Reading antibody mutations at the surface of CutA

The target is the divalent-cation tolerance protein CutA from Planctomycetia: MKISRITFTIDNLEKGEKIASELLERRWIACVQVCAPIQSVYRWKGKMEHSKEWKFDLKTTLEGTPSVVQFIRENHSYEVPEILTEETISANPEFSQWILEECSGL

The starting binder is an antibody Fv with these heavy-chain and light-chain variable domains: VH: QVHLQQSGAELLRPGTSVKMSCKASGYISKRSRVGWTKQRPGHGLEWIGDINLSSGITNYNEKFKGKATLTADKSSSTAYMQFSSLTSEDSAIYYCARTDFDIVDDDLDYYWGQGTSVTVSS VL: DIILTQDELSNPVTSGESVSISCRSSKSLKSLWLKERLNWFLQRPGQSPQLLIYLVSNRASGVSDRFSGSGSGTDFTLEISRVKAEDVGVYYCQQYRGMKATFGGGTKLEIK

The site on CutA comprises a helical stretch from K15 to R26, another from Q70 to N75, and the loop residues H76, S77 and Y78. It mixes many charged side chains with the hydrophobic I19 and F71. Antibody residues are numbered sequentially along each chain. All structures here are computer models, and all binding outcomes are predictions drawn from them.

Each mutant is built on the best design so far, called the baseline, and compared with it. The starting Fv is the first baseline.

What happens with heavy-chain S32D/D109N and light-chain S31G?

Prediction: The mutant ranks far lower, with no reliable binding pose. Neither heavy-chain position touches the target consistently in the baseline, whereas light-chain S31 in CDR-L1 hydrogen bonds to target S21. Glycine removes that side chain and can loosen a loop, though the two charge changes could also matter.

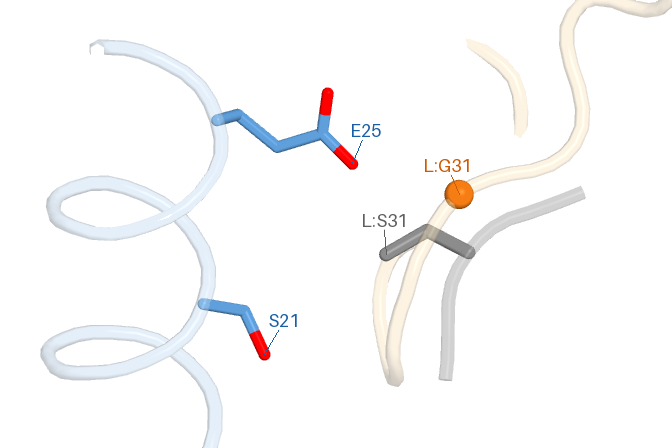
Light-chain S31G near target S21 and E25, with the old side chain in gray, the new in orange and target residues in blue. Dashes in these pictures mark polar contacts in a single prediction; some don't hold up in repeat predictions, and the text doesn't count them.

How does heavy-chain R31K/I103S fare with light-chain S31G?

Prediction: Binding is expected to be much weaker, and the complex cannot be modeled with confidence. In the baseline, heavy-chain R31 in CDR-H1 hydrogen bonds to the backbone of target E74, and heavy-chain I103 in CDR-H3 rests against target K18, E22 and F71. A small, polar serine seems a poor replacement for that packing, but the recurring light-chain S31G is also a suspect.

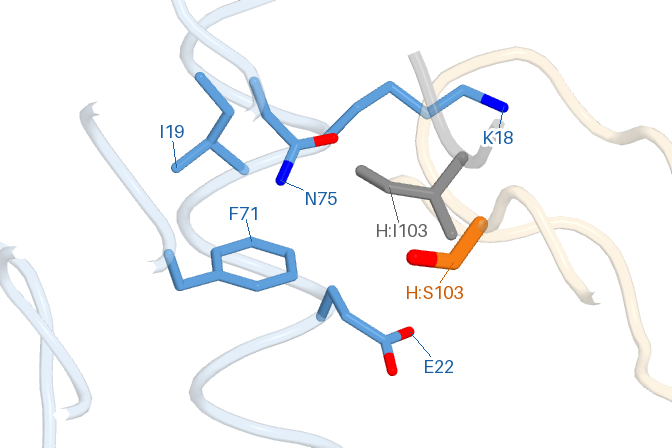
Heavy-chain I103S beside target K18, I19, E22, F71 and N75.

What about light-chain S31A/G98T?

Prediction: The ranking is about the same. A31 trades the hydrogen bond to target S21 for packing against target E25, while the backbone of light-chain L32 picks up a bond to S21. In CDR-L3, G98 only grazes target E25, and threonine makes no lasting contact. Heavy-chain V104 also gains target I19. The serine hydroxyl appears dispensable, so any harm from glycine may come from flexibility or lost packing.

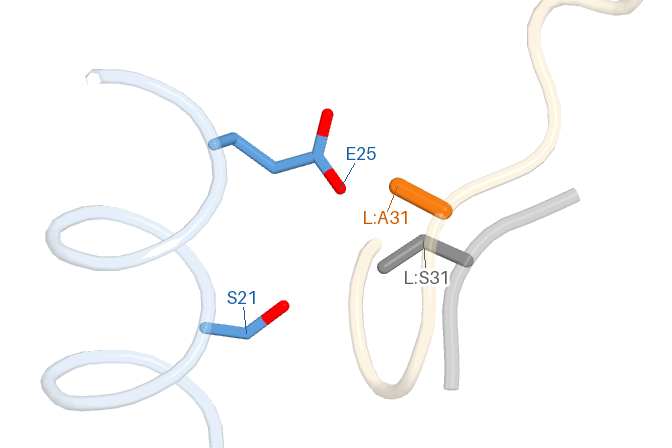
Light-chain S31A with target S21 and E25.

What follows from heavy-chain R31H and light-chain G98R?

Prediction: The mutant ranks level with the baseline. Heavy-chain H31 gives up the backbone hydrogen bond and merely brushes target E74 and N75, suggesting that this bond is not essential. Light-chain R98 packs against target E25 but brings its positive charge close to target R27, which may offset the added contact.

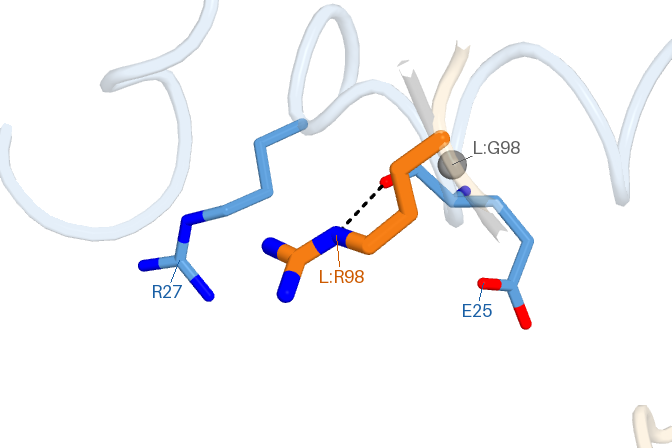
Light-chain G98R near target E25 and R27.

How does the complex respond to heavy-chain R31K and light-chain L34P?

Prediction: The pair is predicted to destabilize it severely, leaving no trustworthy pose. Baseline light-chain L34, in CDR-L1, lies across target K18, S21 and E22. Proline has less reach and constrains the backbone. Since heavy-chain position 31 has already accepted histidine, the proline is the likelier cause.

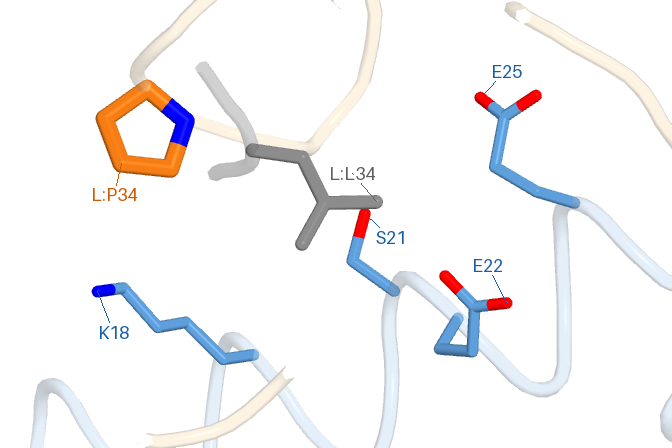
Light-chain L34P overlaid on the baseline pose, with target K18, S21, E22 and E25.

Where does heavy-chain K30T/R31F with light-chain R37V rank?

Prediction: Far lower, and its placement on the target is uncertain. Three positive side chains disappear together. In the baseline, heavy-chain K30 and R31 both meet target E74, and light-chain R37 in CDR-L1 forms a salt bridge with target E22. Losing charges that complement these glutamates is a plausible explanation, though their individual shares are unknown.

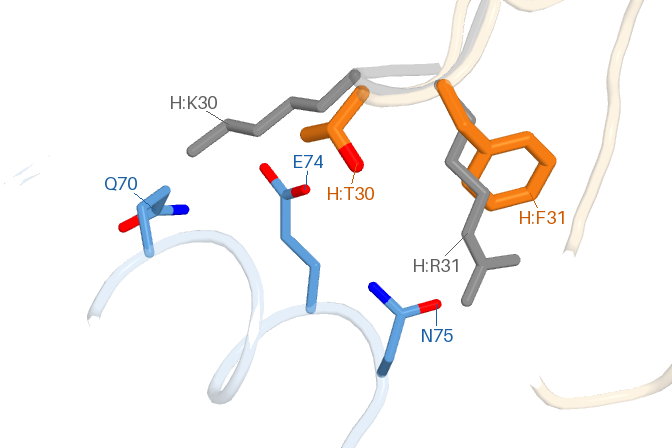
Heavy-chain K30T/R31F superimposed on the baseline pose, near target Q70, E74 and N75.

What does light-chain L34P/G98A do?

Prediction: This mutant is predicted to bind much more weakly and yields no dependable pose. Position 98, at the fringe of target E25, has tolerated both threonine and arginine. A second collapse with L34P therefore strengthens the inference that the leucine's fit against the target helix matters.

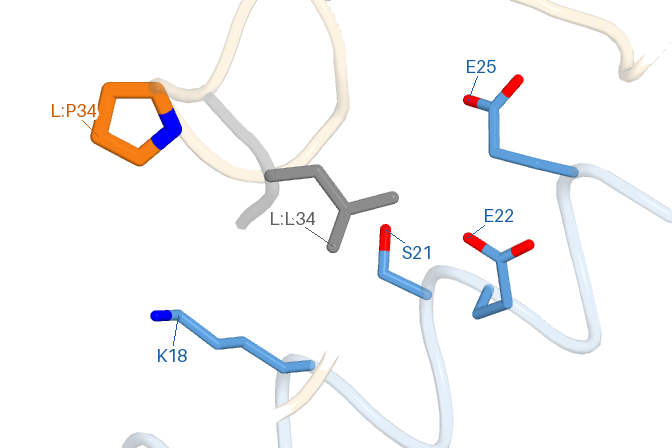
Light-chain L34P placed on the baseline pose beside target K18, S21, E22 and E25.

What is the effect of heavy-chain K30S/V104W?

Prediction: It ranks much lower, without a convincing bound arrangement. Baseline V104, in CDR-H3, packs against target K15 and hydrogen bonds through its backbone to target K18. Tryptophan may be too bulky to preserve that geometry. Serine also removes the long, positive K30 side chain from beside target E74, so either mutation could be responsible.

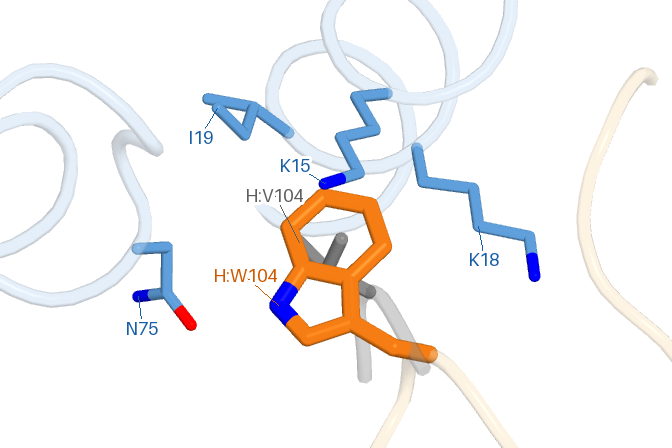
Heavy-chain V104W among target K15, K18, I19 and N75.

How does heavy-chain R31T combine with light-chain W33N/L34H?

Prediction: The combination is predicted to destabilize the complex greatly, and no pose is credible. Light-chain W33 normally covers target E17 and S21, making a hydrophobic patch with its neighbor L34. Even charged target residues offer carbon stems for such a patch to rest on. More polar replacements probably spoil that fit, while threonine at heavy-chain 31 replaces the arginine that bonded to target E74.

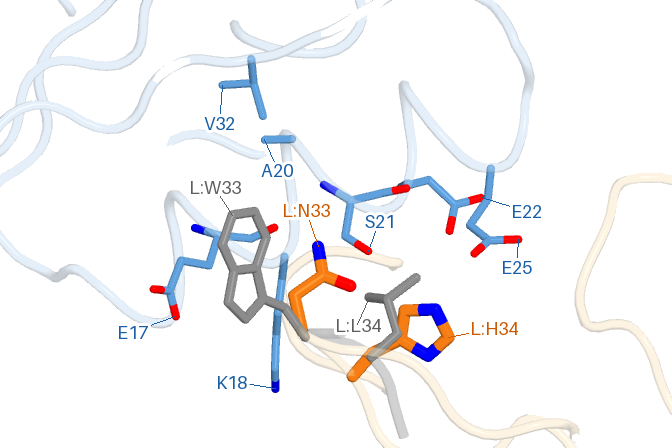
Light-chain W33N/L34H overlaid on the baseline pose, facing target E17, K18, S21 and E22.

What comes of heavy-chain I103V and light-chain L34S?

Prediction: The mutant ranks far below the baseline, and the modeling settles on no reliable pose. Both original residues pack against target K18 and E22, and both replacements are smaller. Valine loses just one carbon, whereas serine loses most of the hydrophobic surface. Every replacement of light-chain L34 so far has accompanied a steep fall, although heavy-chain I103V may contribute.

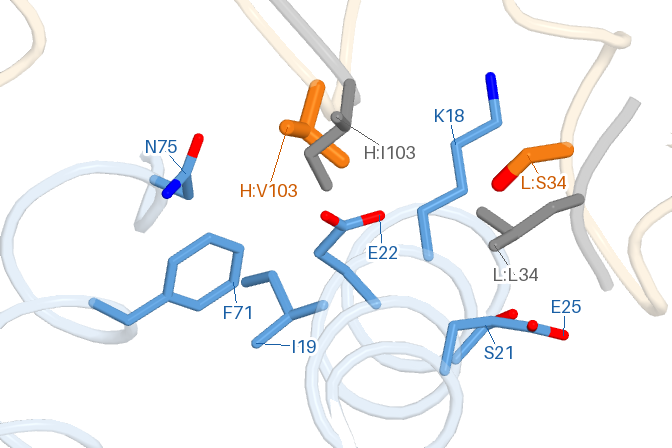
Heavy-chain I103V and light-chain L34S around target K18, S21, E22 and F71.

How do heavy-chain V104L and light-chain R97K compare with the baseline?

Prediction: Expected binding is essentially unchanged. Heavy-chain L104 keeps valine's contacts and reaches target I19 and S77, while heavy-chain K30 gains a hydrogen bond to the backbone of target R73. Light-chain K97, in CDR-L3, still touches target E25 but loses arginine's salt bridge to it. A gain and a loss may be canceling.

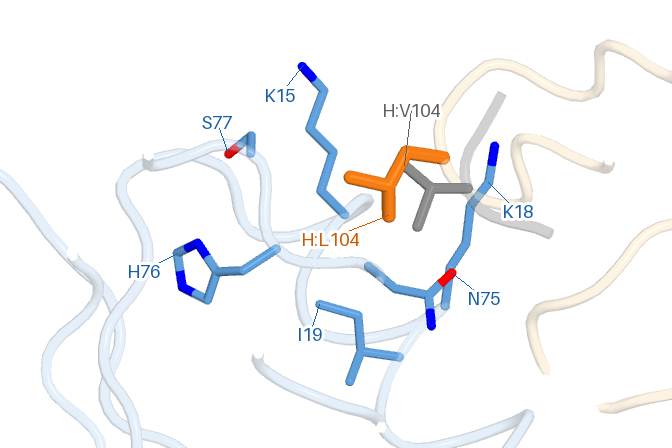
Heavy-chain V104L with target K15, K18, I19, H76 and S77.

What happens with heavy-chain D107T and light-chain W33L?

Prediction: The mutant ranks lower. Heavy-chain position 107 has no persistent target contact before or after. Light-chain L33 still meets target E17 and S21, but light-chain S31 loses its bond to S21. Meanwhile, heavy-chain N52 gains a hydrogen bond to target E74, and heavy-chain S55 and I57 reach target Q70. These contacts do not explain the decline well; leucine may cover the helix less effectively than a flat ring.

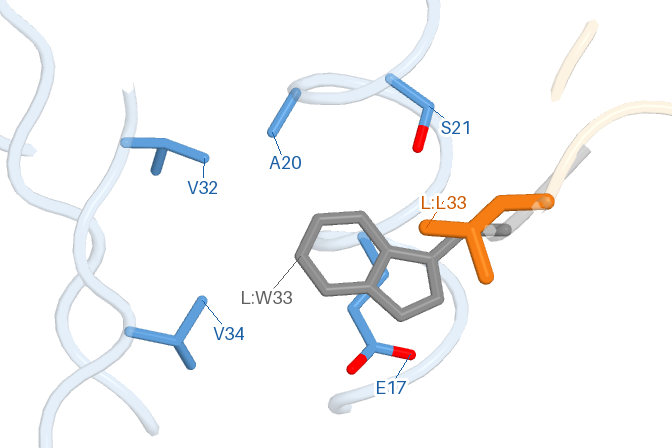
Light-chain W33L near target E17, A20, S21, V32 and V34.

What about light-chain W33F/G98A?

Prediction: The mutant is predicted to bind more tightly and becomes the baseline. F33 keeps an aromatic ring against target E17 and S21, and A98 packs against target E25 and R26, where glycine made only glancing contact. The bond from light-chain S31 to target S21 is lost here too. Alanine may add packing without the charge conflict of arginine, but neither mutation is tested alone.

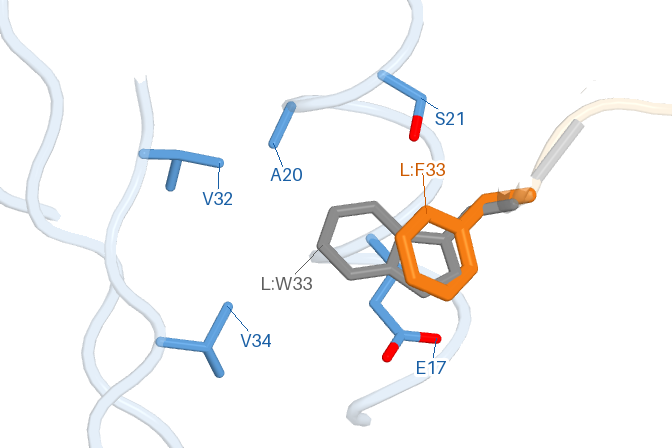
Light-chain W33F near target E17, A20, S21, V32 and V34.

How does heavy-chain V104L fare with light-chain M99G?

Prediction: It ranks higher, and both mutations join the baseline. Heavy-chain L104 extends valine's contacts to target I19, H76 and S77 while retaining the backbone bond to target K18. Heavy-chain K30 gains hydrogen bonds to the backbone of target H76 and Y78, and heavy-chain D105 forms a salt bridge with target K15, though heavy-chain I103 loses target E22. In CDR-L3, light-chain G99 only skims target E22 and R26, giving up methionine's packing on R26. Leucine's longer reach plausibly helps, but glycine may also let the interface settle differently.

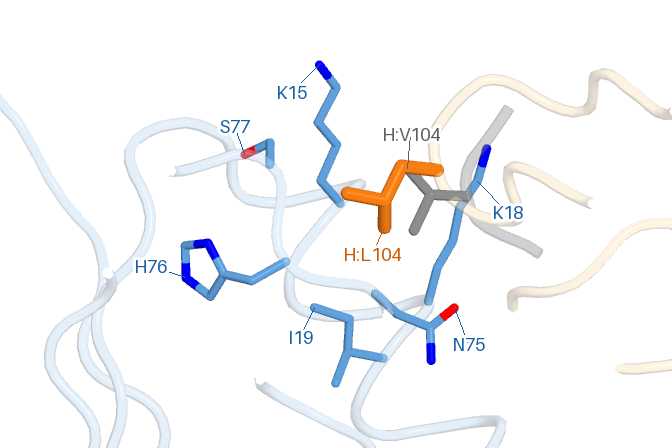
Heavy-chain V104L beside target K15, K18, I19, H76 and S77.

What follows from heavy-chain F101Y and light-chain R97K?

Prediction: Binding is predicted to weaken, so the baseline stands. Heavy-chain Y101 in CDR-H3 just grazes target N75, where phenylalanine had no stable contact. Light-chain K97 keeps the salt bridge to target E25 this time. Light-chain R37 also pairs with E25 and light-chain S31 regains target S21, but heavy-chain L104 loses target H76 and heavy-chain D105 loses target K15. The cause is unclear, although both R97K mutants are consistent with a preference for arginine's broader charged group.

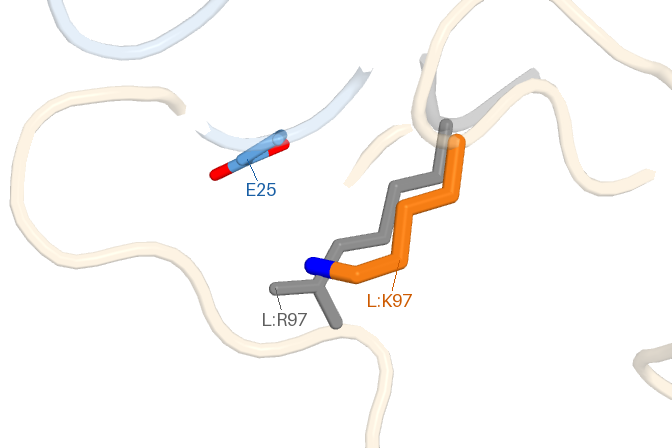
Light-chain R97K facing target E25.

What is the effect of heavy-chain I103L and light-chain S31A/Y96T?

Prediction: The mutant ranks higher, and all three mutations are kept. In this baseline, heavy-chain I103 touches target F71 and N75; leucine adds target K18 and I19, perhaps because its later branch point fits better between the helices. Light-chain A31 packs on target E25, to which the serine had been hydrogen bonding, and the light-chain L32 backbone bonds to target S21. Light-chain position 96 makes no sustained contact in either form.

There are apparent costs: heavy-chain K30 loses target Y78, heavy-chain D105 loses target K15, light-chain F33 loses target S21, and light-chain R37 approaches the like charge of target R26. The improvement can only be credited to the combination.

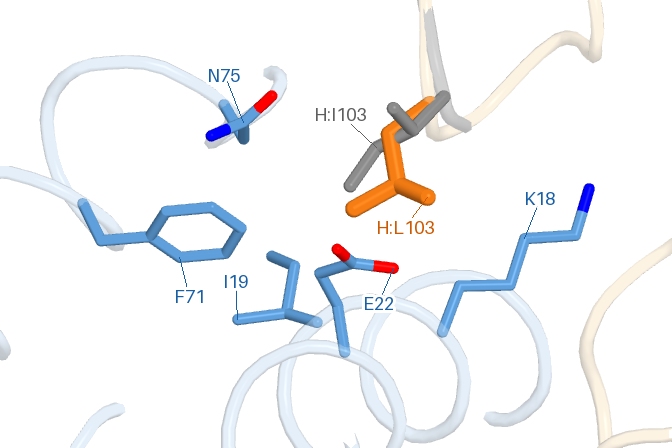
Heavy-chain I103L among target K18, I19, E22, F71 and N75.

The best design overall carries heavy-chain I103L/V104L and light-chain S31A/W33F/Y96T/G98A/M99G. It ranks far higher than the starting Fv and has a confidently modeled interface: VH: QVHLQQSGAELLRPGTSVKMSCKASGYISKRSRVGWTKQRPGHGLEWIGDINLSSGITNYNEKFKGKATLTADKSSSTAYMQFSSLTSEDSAIYYCARTDFDLLDDDLDYYWGQGTSVTVSS VL: DIILTQDELSNPVTSGESVSISCRSSKSLKALFLKERLNWFLQRPGQSPQLLIYLVSNRASGVSDRFSGSGSGTDFTLEISRVKAEDVGVYYCQQTRAGKATFGGGTKLEIK

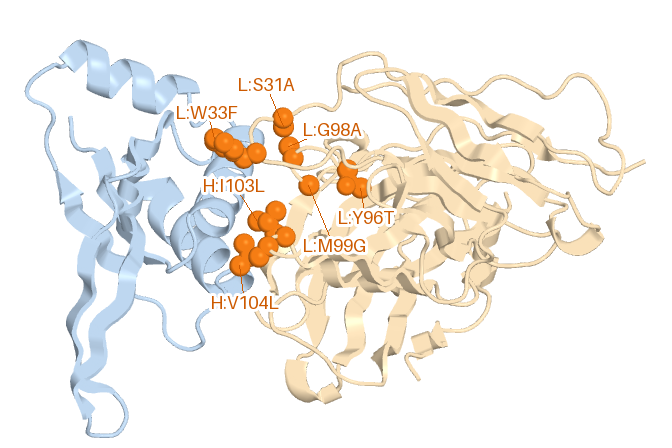
The whole final complex, with the target in pale blue, the binder in pale orange and side chains that differ from the start as orange spheres.

For this target, the predictions favor a core of medium-sized hydrophobic side chains. Leucines at heavy-chain 103 and 104 cover target K15, K18, I19, F71 and N75 through S77. Light-chain L34 and an aromatic ring at light-chain 33 lie along target E17, K18 and S21. At the edge, alanines at light-chain 31 and 98 pack against target E25.

Around that core, the models favor complementary charges: heavy-chain D106 for target K18, light-chain R37 and R97 for target E22 and E25, and heavy-chain R33 for target E74. Heavy-chain K30 adds hydrogen bonds to the target backbone, and heavy-chain N52, S55 and I57 in CDR-H2 meet target E74 and Q70.

The predictions argue most consistently against proline or polar residues at light-chain 34. With less certainty, since mutations always come in groups, they also disfavor glycine at light-chain 31, a nonaromatic residue at light-chain 33, a smaller side chain at heavy-chain 103, tryptophan at heavy-chain 104, and stripping away the positive charges that face the target's glutamates.